# Editing a minibinder against cytochrome c

The target was cytochrome c from *Terriglobus albidus*.

Target sequence: MRRLLMLTLMATSTLGAAVTADRLTELRARMDALQDMRDDLRDALDTKDGAKTAALSGEIVRLLQQDQAVWKEQGFDDVLKINQGTIELAEKIGSQAKNGETQHALESYLALQKSCASCHDLHPEKRVH

Starting binder sequence: MSRKELVDRTFAIYSDTHRLLRRRRKALLEAGGPDEEGIARVDRLLAANEALGDAFWAYIASQ

Co-folded model of the target and the binder:
């Protein structure tokens, strides 16, 4: 009984740690992909490519929504709030690009970049680069 | 210049530098024969720019 309970608790802890490590690896891969997409988004804005800007903004929203689920599960309310604001900025860039509002989209892009950076100010251990 | 303008302009420079160095790194990787010395040099510049960004955020937080 006591030895079985100890093995059950150790197995549960090991599974929890393995799940957390896998989710951290996936999160880092998404954050790397998001960095590449934000680089490409700036290039699309610089060349006034509205269709590419909108497509990249949509992909950024999709990846940030996957991050949102992780932050909600982890209970990081400060990061969750910043991430929701970041999603809204990415949606705004896409809308502004579709409406031909290039200068406003560039301003929204800078706000997006600052929003991404503010997470590492609160949680430096979560910085990707 | 307002504090907001200083922060915005400085952050834009840091962000652009980071993007351009990452682009250079990708070009070196795609060149069909990896230039290991060139990649190492870019990685040192990326690390230096990230250290500048860290110092900038520390300065902002101290204000």
């Amino acid at each position: 009984m006591r030895r079985l309970l100890m093995l059950t608790l150790m197995a549960t802890s090991t599974l929890g740690a393995a799940v957390t490590a896998d989710r951290l690896t996936e999160l880092r891969a998404r954050m790397d992909a998001l960095q590449d997409m934000r680089d490409d988004l700036r290039d699309a804005l610089d060349t006034k490519d509205g269709a590419k800007t909108a497509a990249l903004s949509g992909e950024i929203v999709r990846l940030l929504q996957q991050d949102q689920a992780v932050w909600k599960e982890q209970g990081f309310d400060d990061v969750l709030k910043i991430n929701q604001g970041t999603i809204e900025l990415a949606e705004k860039i896409g809308s502004q690009a579709k409406n031909g509002e290039t200068q406003h989209a560039l301003e929204s892009y800078l706000a997006l970049q600052k929003s991404c950076a503010s997470c590492h100010d609160l949680h430096p251990e979560k910085r990707v680069h | 210049m307002s504090r907001k303008e200083l922060v915005d302009r400085t952050f834009a420079i840091y962000s652009d530098t980071h993007r351009l160095l990452r682009r250079r790194r990708k070009a070196l990787l795609e060149a069909g024969g990896p230039d290991e010395e060139g990649i190492a040099r870019v990685d040192r510049l990326l690390a230096a720019n990230e250290a500048l960004g860290d110092a900038f955020w520390a300065y902002i937080a101290s204000q």

Every structure and binding outcome described here was computed rather than measured.

## 1. Asp16Tyr, Arg22Gln and Trp57Gln

As a variant of the starting binder, the design with Asp16Tyr, Arg22Gln and Trp57Gln was predicted to bind more weakly. Originally, binder Asp16 formed a salt bridge with target Arg42, Arg22 paired with target Asp36 and Asp39, and Trp57 rested against target Ala117. The variant could not be placed reliably, so lost charge pairing and lost packing were both plausible causes. The starting binder remained the current lead.

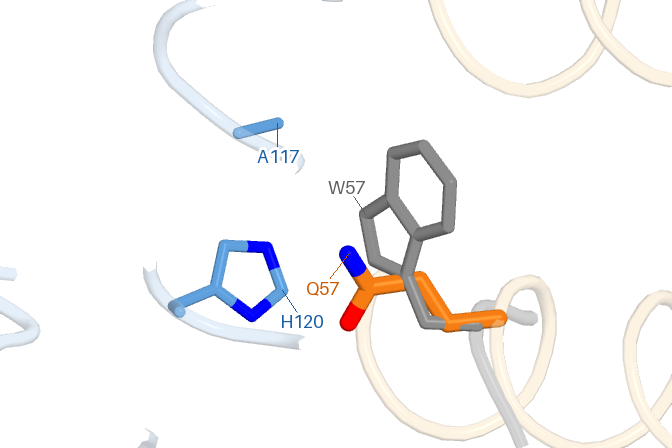
Trp57Gln overlaid on the earlier pose, with the old side chain gray, the new one orange, and target Ala117 and His120 blue. Only one of the repeated predictions is pictured each time, with dashes for its possible hydrogen bonds; only those that persist from model to model count as bonds in the text.

## 2. Asp8Gln, Phe11Met and Ala61Leu

With Asp8Gln, Phe11Met and Ala61Leu in place, the binder was predicted to underperform the current lead. Binder Phe11 had nestled among target Leu110, Gln113, Lys114 and Ala117, Asp8 had paired with target Lys114, and Ala61 had lacked a lasting contact. No dependable pose emerged, but flexible methionine may have covered this patch less well than an aromatic ring.

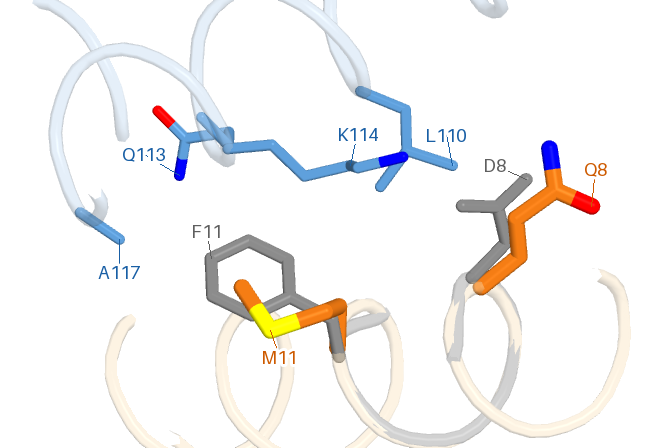
Phe11Met and Asp8Gln overlaid on the earlier pose, beside target Leu110, Gln113, Lys114 and Ala117.

## 3. Asp16Ser, Arg19Asn and Arg22His

The model indicated that Asp16Ser, Arg19Asn and Arg22His weakened the interface, leaving its geometry uncertain. Binder Arg19 had formed salt bridges with target Asp43 and Asp46, extending the row begun by binder Arg22. Shorter, largely neutral side chains probably could not replace these pairings, or that of binder Asp16 with target Arg42.

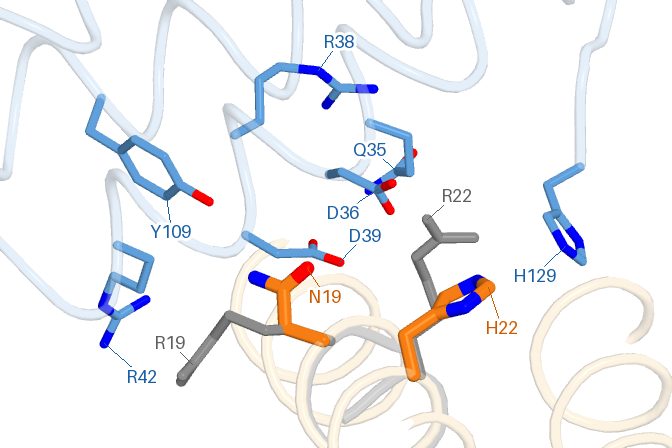
Arg19Asn and Arg22His overlaid on the earlier pose, near target Gln35, Asp36, Asp39 and Arg42.

## 4. Arg23Gln

Following Arg23Gln, predicted binding was essentially unaltered. The binder's salt bridge to target Asp43 became a hydrogen bond to the same residue. A neutral donor apparently sufficed, perhaps because binder Arg19 already offered that aspartate a positive charge. The current lead was kept.

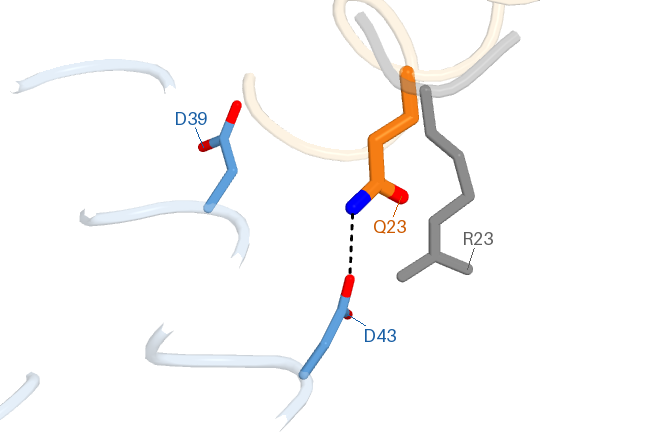
Arg23Gln beside target Asp39 and Asp43.

## 5. Ala12Lys, Arg23Trp and Lys26Pro

The design carrying Ala12Lys, Arg23Trp and Lys26Pro was a weaker predicted binder than the current lead. Binder Ala12 had only grazed target Leu110, while Arg23 and Lys26 had paired with target Asp43 and Asp36, respectively. The new contacts were unresolved. Both of those charges were removed, and proline, which lacks a backbone amide hydrogen, may also have disturbed the binder's first helix.

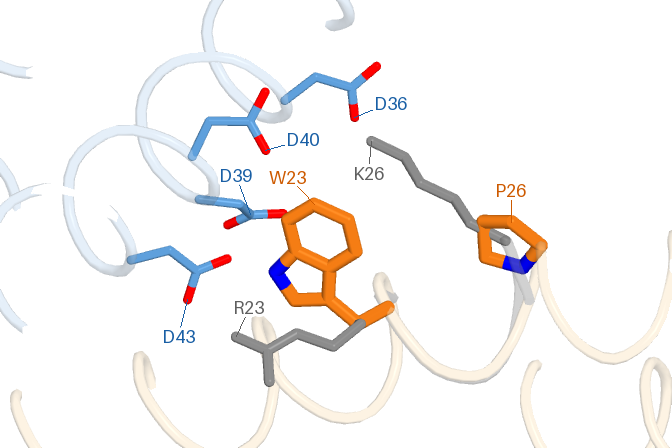
Arg23Trp and Lys26Pro overlaid on the earlier pose, near target Asp36, Asp39, Asp40 and Asp43.

## 6. Phe11His, Arg22Ala and Arg23Asn

With Phe11His, Arg22Ala and Arg23Asn, the modelled binder fell behind the current lead and had no trustworthy pose. Histidine put a smaller, more polar ring where the binder had met target Leu110 and Ala117. The other edits removed charges facing target Asp36, Asp39 and Asp43. Either change could have contributed.

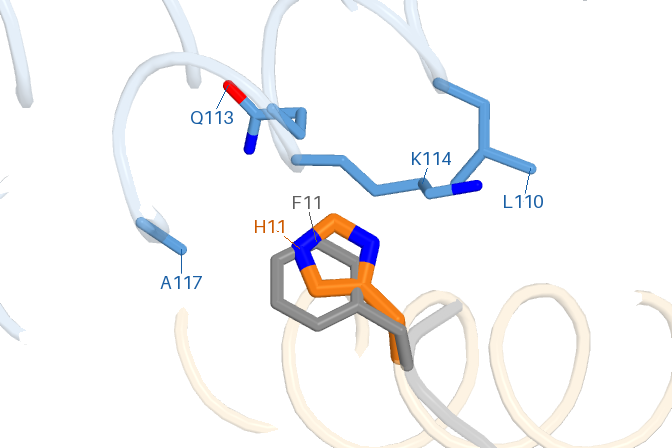
Phe11His overlaid on the earlier pose, beside target Leu110, Gln113, Lys114 and Ala117.

## 7. His18Arg

According to the model, His18Arg strengthened the interface. Binder His18 had merely brushed target Gln35 and His129, whereas the longer arginine hydrogen-bonded to Gln35. That gain apparently outweighed its closeness to the positive target Arg38 and the loss of a salt bridge between binder Asp54 and target Arg127. This design became the current lead.

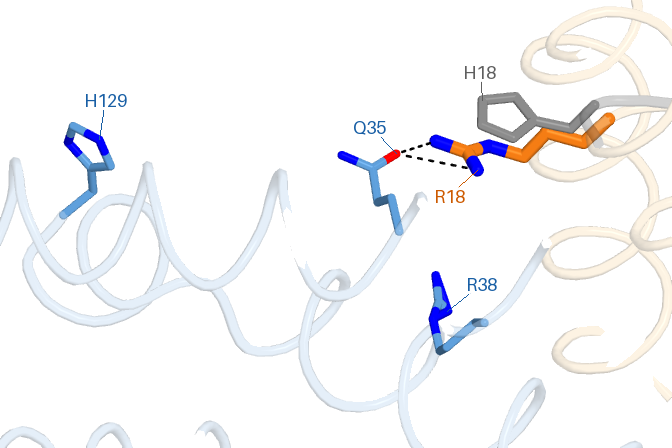
His18Arg beside target Gln35, Arg38 and His129.

## 8. Phe11Tyr, Arg23Gln and Lys26Arg

Following Phe11Tyr, Arg23Gln and Lys26Arg, predicted binding was greatly enhanced. Binder Tyr11 kept a ring against target Ala117, met Cys116 and hydrogen-bonded to target Arg38, a role suited to its added hydroxyl. Binder Gln23 hydrogen-bonded to target Asp43, and Arg26 paired with target Asp40 where lysine had reached Asp36.

The pose also shifted. Binder Arg3 gained a salt bridge to target Asp121, and Tyr14 a hydrogen bond to target Gln35. Binder Arg18 lost its hydrogen bond to Gln35 but escaped target Arg38, while binder Asp8 traded its salt bridge with target Lys114 for packing. No single edit could be credited, and all three were carried forward.

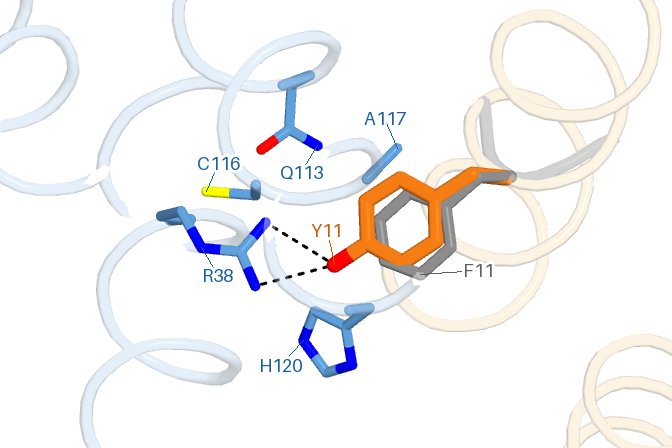
Phe11Tyr with the old binder overlaid on the new pose, near target Arg38, Gln113, Cys116, Ala117 and His120.

## 9. Asp8Thr, Arg19Trp and Trp57His

As a variant of the current lead, the design with Asp8Thr, Arg19Trp and Trp57His was predicted to bind far more weakly. Binder Asp8 had leaned on target Lys114, and Trp57 on target His120 and Asp121. No reliable pose was found, but smaller residues may have given up this packing, and tryptophan could not reproduce the salt bridges from binder Arg19 to target Asp43 and Asp46.

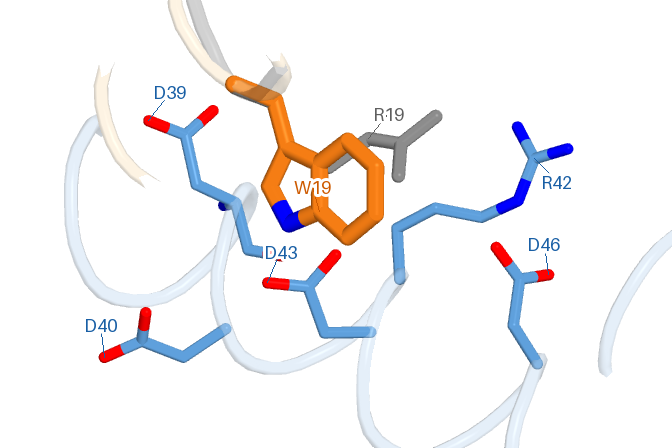
Arg19Trp overlaid on the earlier pose, near target Asp39, Arg42, Asp43 and Asp46.

## 10. Arg22Asp

With Arg22Asp in place, the binder was predicted to fall far short of the current lead. Binder Arg22 had formed salt bridges with target Asp36, Asp39 and Asp40. Although the variant's placement was uncertain, a negative charge facing that cluster probably turned attraction into repulsion. Here the loss could be traced to one position.

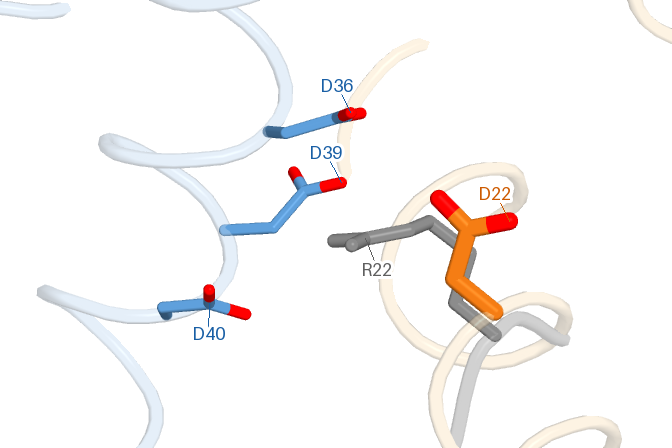
Arg22Asp overlaid on the earlier pose, beside target Asp36, Asp39 and Asp40.

## 11. Ser15Gln, Leu29Ala and Gly53Ser

In the model, Ser15Gln, Leu29Ala and Gly53Ser strengthened the interface. Binder Ser15 had hydrogen-bonded to target Gln113. The longer glutamine instead lay against target Gln35 and hydrogen-bonded to it, while binder Tyr14 lost its own bond there. Binder Tyr11 gained packing with target Gln113 and His120, as did Ala61 with target His123. Binder positions 29 and 53 made no persistent target contact before or after, though indirect effects remained possible. This design became the current lead.

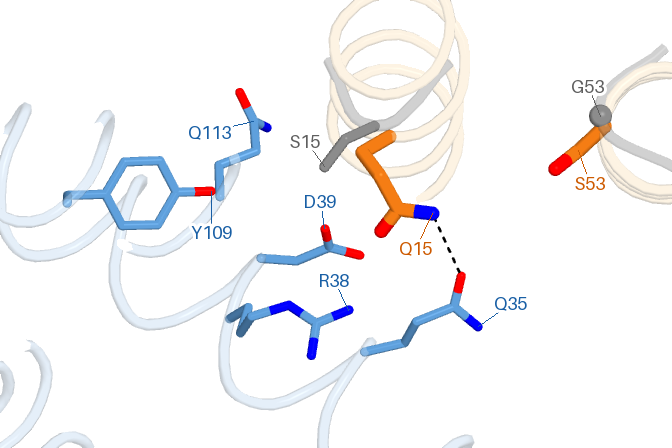
Ser15Gln and Gly53Ser with target Gln35, Arg38, Asp39, Tyr109 and Gln113.

## 12. Asp8Gln, Ala12Val and Arg22Lys

After Asp8Gln, Ala12Val and Arg22Lys, computed binding was about the same. Binder Gln8 added a hydrogen bond to target Ser118, and Val12 settled against target Leu110 and Gln113. Binder Lys22 kept the salt bridges to target Asp36 and Asp39 but not Asp40, and the binder's second helix lost packing with target Ala117 and His123. Gains and losses seemed to cancel, and the edits were not adopted.

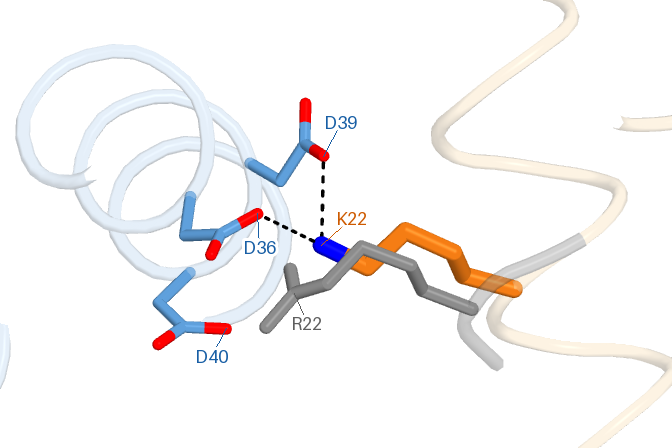
Arg22Lys beside target Asp36, Asp39 and Asp40.

## 13. Pro34Arg, Leu46Phe and Leu52Phe

The design with Pro34Arg, Leu46Phe and Leu52Phe was predicted to be about as effective as the current lead, which was retained. These positions, in the binder's loop and second helix, had no regular target contact in either design. Binder Gln15 switched its hydrogen bonding from target Gln35 to Arg38 and Asp39, and binder Tyr14 regained target Gln35, without evident benefit.

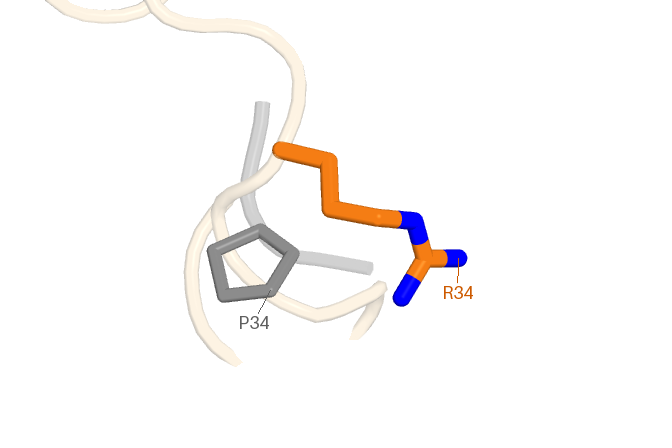
Pro34Arg, with no target residue near enough to draw.

## 14. Gln15Ser, Asp16Glu and Arg18His

With Gln15Ser, Asp16Glu and Arg18His in place, the modelled binder underperformed the current lead. Serine gave up the binder's hydrogen bond to target Gln35, while binder position 16 went from marginal contact to none that lasted. Binder Arg18 had by now formed salt bridges with target Asp36 and Asp39, which histidine replaced with a hydrogen bond to Asp39. Shorter reach and lost positive charge were the likely costs.

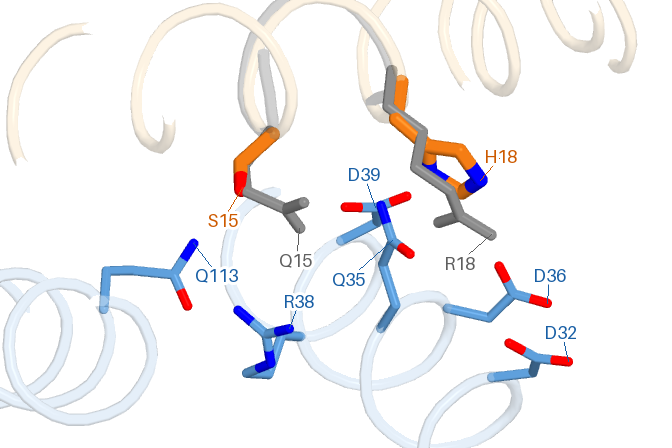
Arg18His and Gln15Ser near target Gln35, Asp36, Asp39 and Gln113.

## 15. Val7Pro, Arg19Ser and Arg22Phe

The model indicated that Val7Pro, Arg19Ser and Arg22Phe weakened the interface severely, with no credible pose. Binder Val7 had sat against target Ala117, and proline risked distorting the binder helix there. Losing both arginines probably also left much of the target's acidic stretch, from Asp36 to Asp46, short of partners.

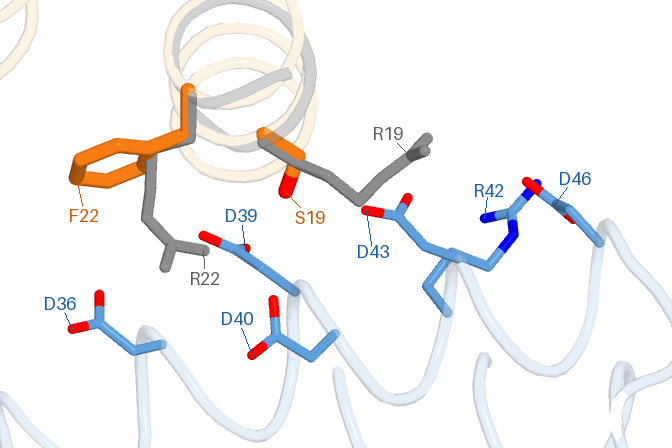
Arg19Ser and Arg22Phe overlaid on the earlier pose, near target Asp36, Asp39, Asp40, Asp43 and Asp46.

## 16. Leu52Phe

Following Leu52Phe alone, predicted binding was little changed, and the current lead stood. Neither side chain at this second-helix position engaged the target consistently. Binder Tyr14 and Gln15 rearranged as in design 13, suggesting that the alternative hydrogen-bond patterns around target Gln35 were of similar value.

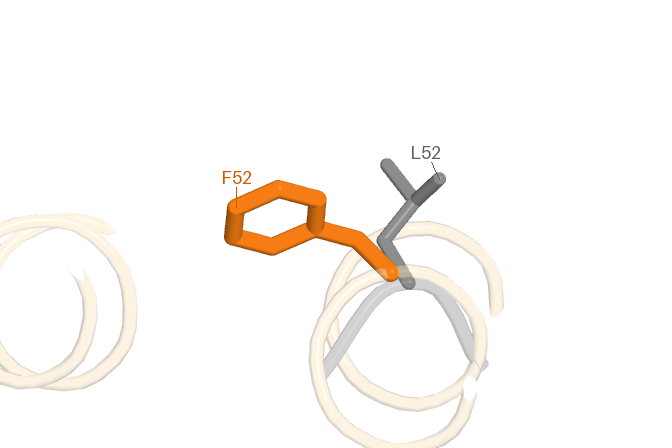
Leu52Phe, with no target residue within drawing range.

## 17. Gln15Glu, Arg18Ala and Arg19Asp

As a variant of the current lead, the design with Gln15Glu, Arg18Ala and Arg19Asp was a far weaker predicted binder. The old side chains had hydrogen-bonded to target Gln35 and paired with target Asp36, Asp39, Asp43 and Asp46. The new arrangement was unresolved, but removing arginines while adding carboxylates probably made the binder repel this surface.

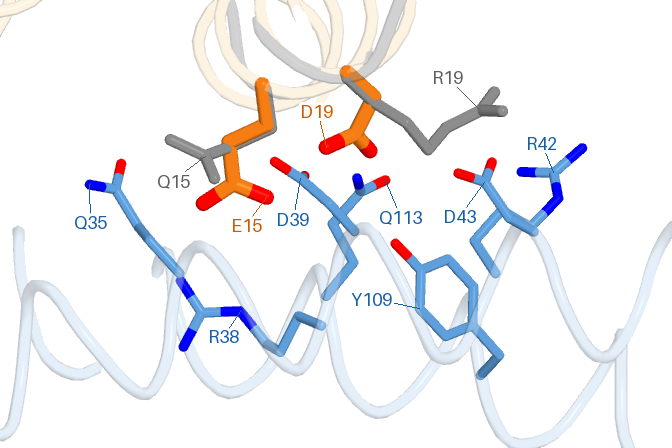
Arg19Asp and Gln15Glu overlaid on the earlier pose, near target Gln35, Arg38, Asp39, Arg42 and Asp43.

## What the predictions favored

Design 11 was the best overall, with a confidently modelled interface and far better predicted binding than the start. It carried Phe11Tyr, Ser15Gln, His18Arg, Arg23Gln, Lys26Arg, Leu29Ala and Gly53Ser.

Final binder sequence: MSRKELVDRTYAIYQDTRRLLRQRRRALAEAGGPDEEGIARVDRLLAANEALSDAFWAYIASQ

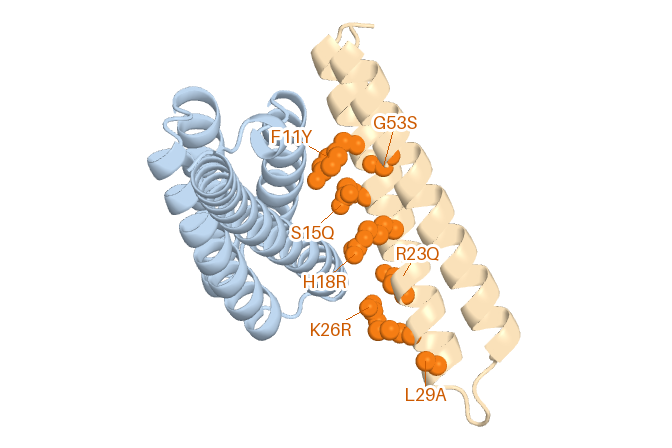
The final complex, with the target pale blue, the binder pale orange and side chains that differ from the start as orange spheres.

The predictions favored a positive helical face, with arginines at binder positions 18, 19, 22 and 26 meeting target Asp36, Asp39, Asp40, Asp43 and Asp46. Single edits supported this at positions 18 and 22, whereas 19 and 26 were only changed in combinations. Lysine was tolerated at 22 alongside other edits, and neutral glutamine sufficed at 23.

Beside that face, the favored binder had tyrosine at 11, combining packing around target Ala117 with a hydrogen bond to target Arg38, and a long, neutral polar residue at 15 reaching target Gln35. Binder Trp57 supplied a broad ring against target Ala117, His120, Asp121 and His123, and binder Arg3 paired with target Asp121.

Added bulk away from the interface brought no predicted gain. Designs with proline in the first helix, or without the large rings at 11 or 57, fared worse, though always with other edits present. Above all, the predictions argued against stripping positive charge from binder positions 18, 19 and 22, or placing acidic side chains opposite the target's aspartates.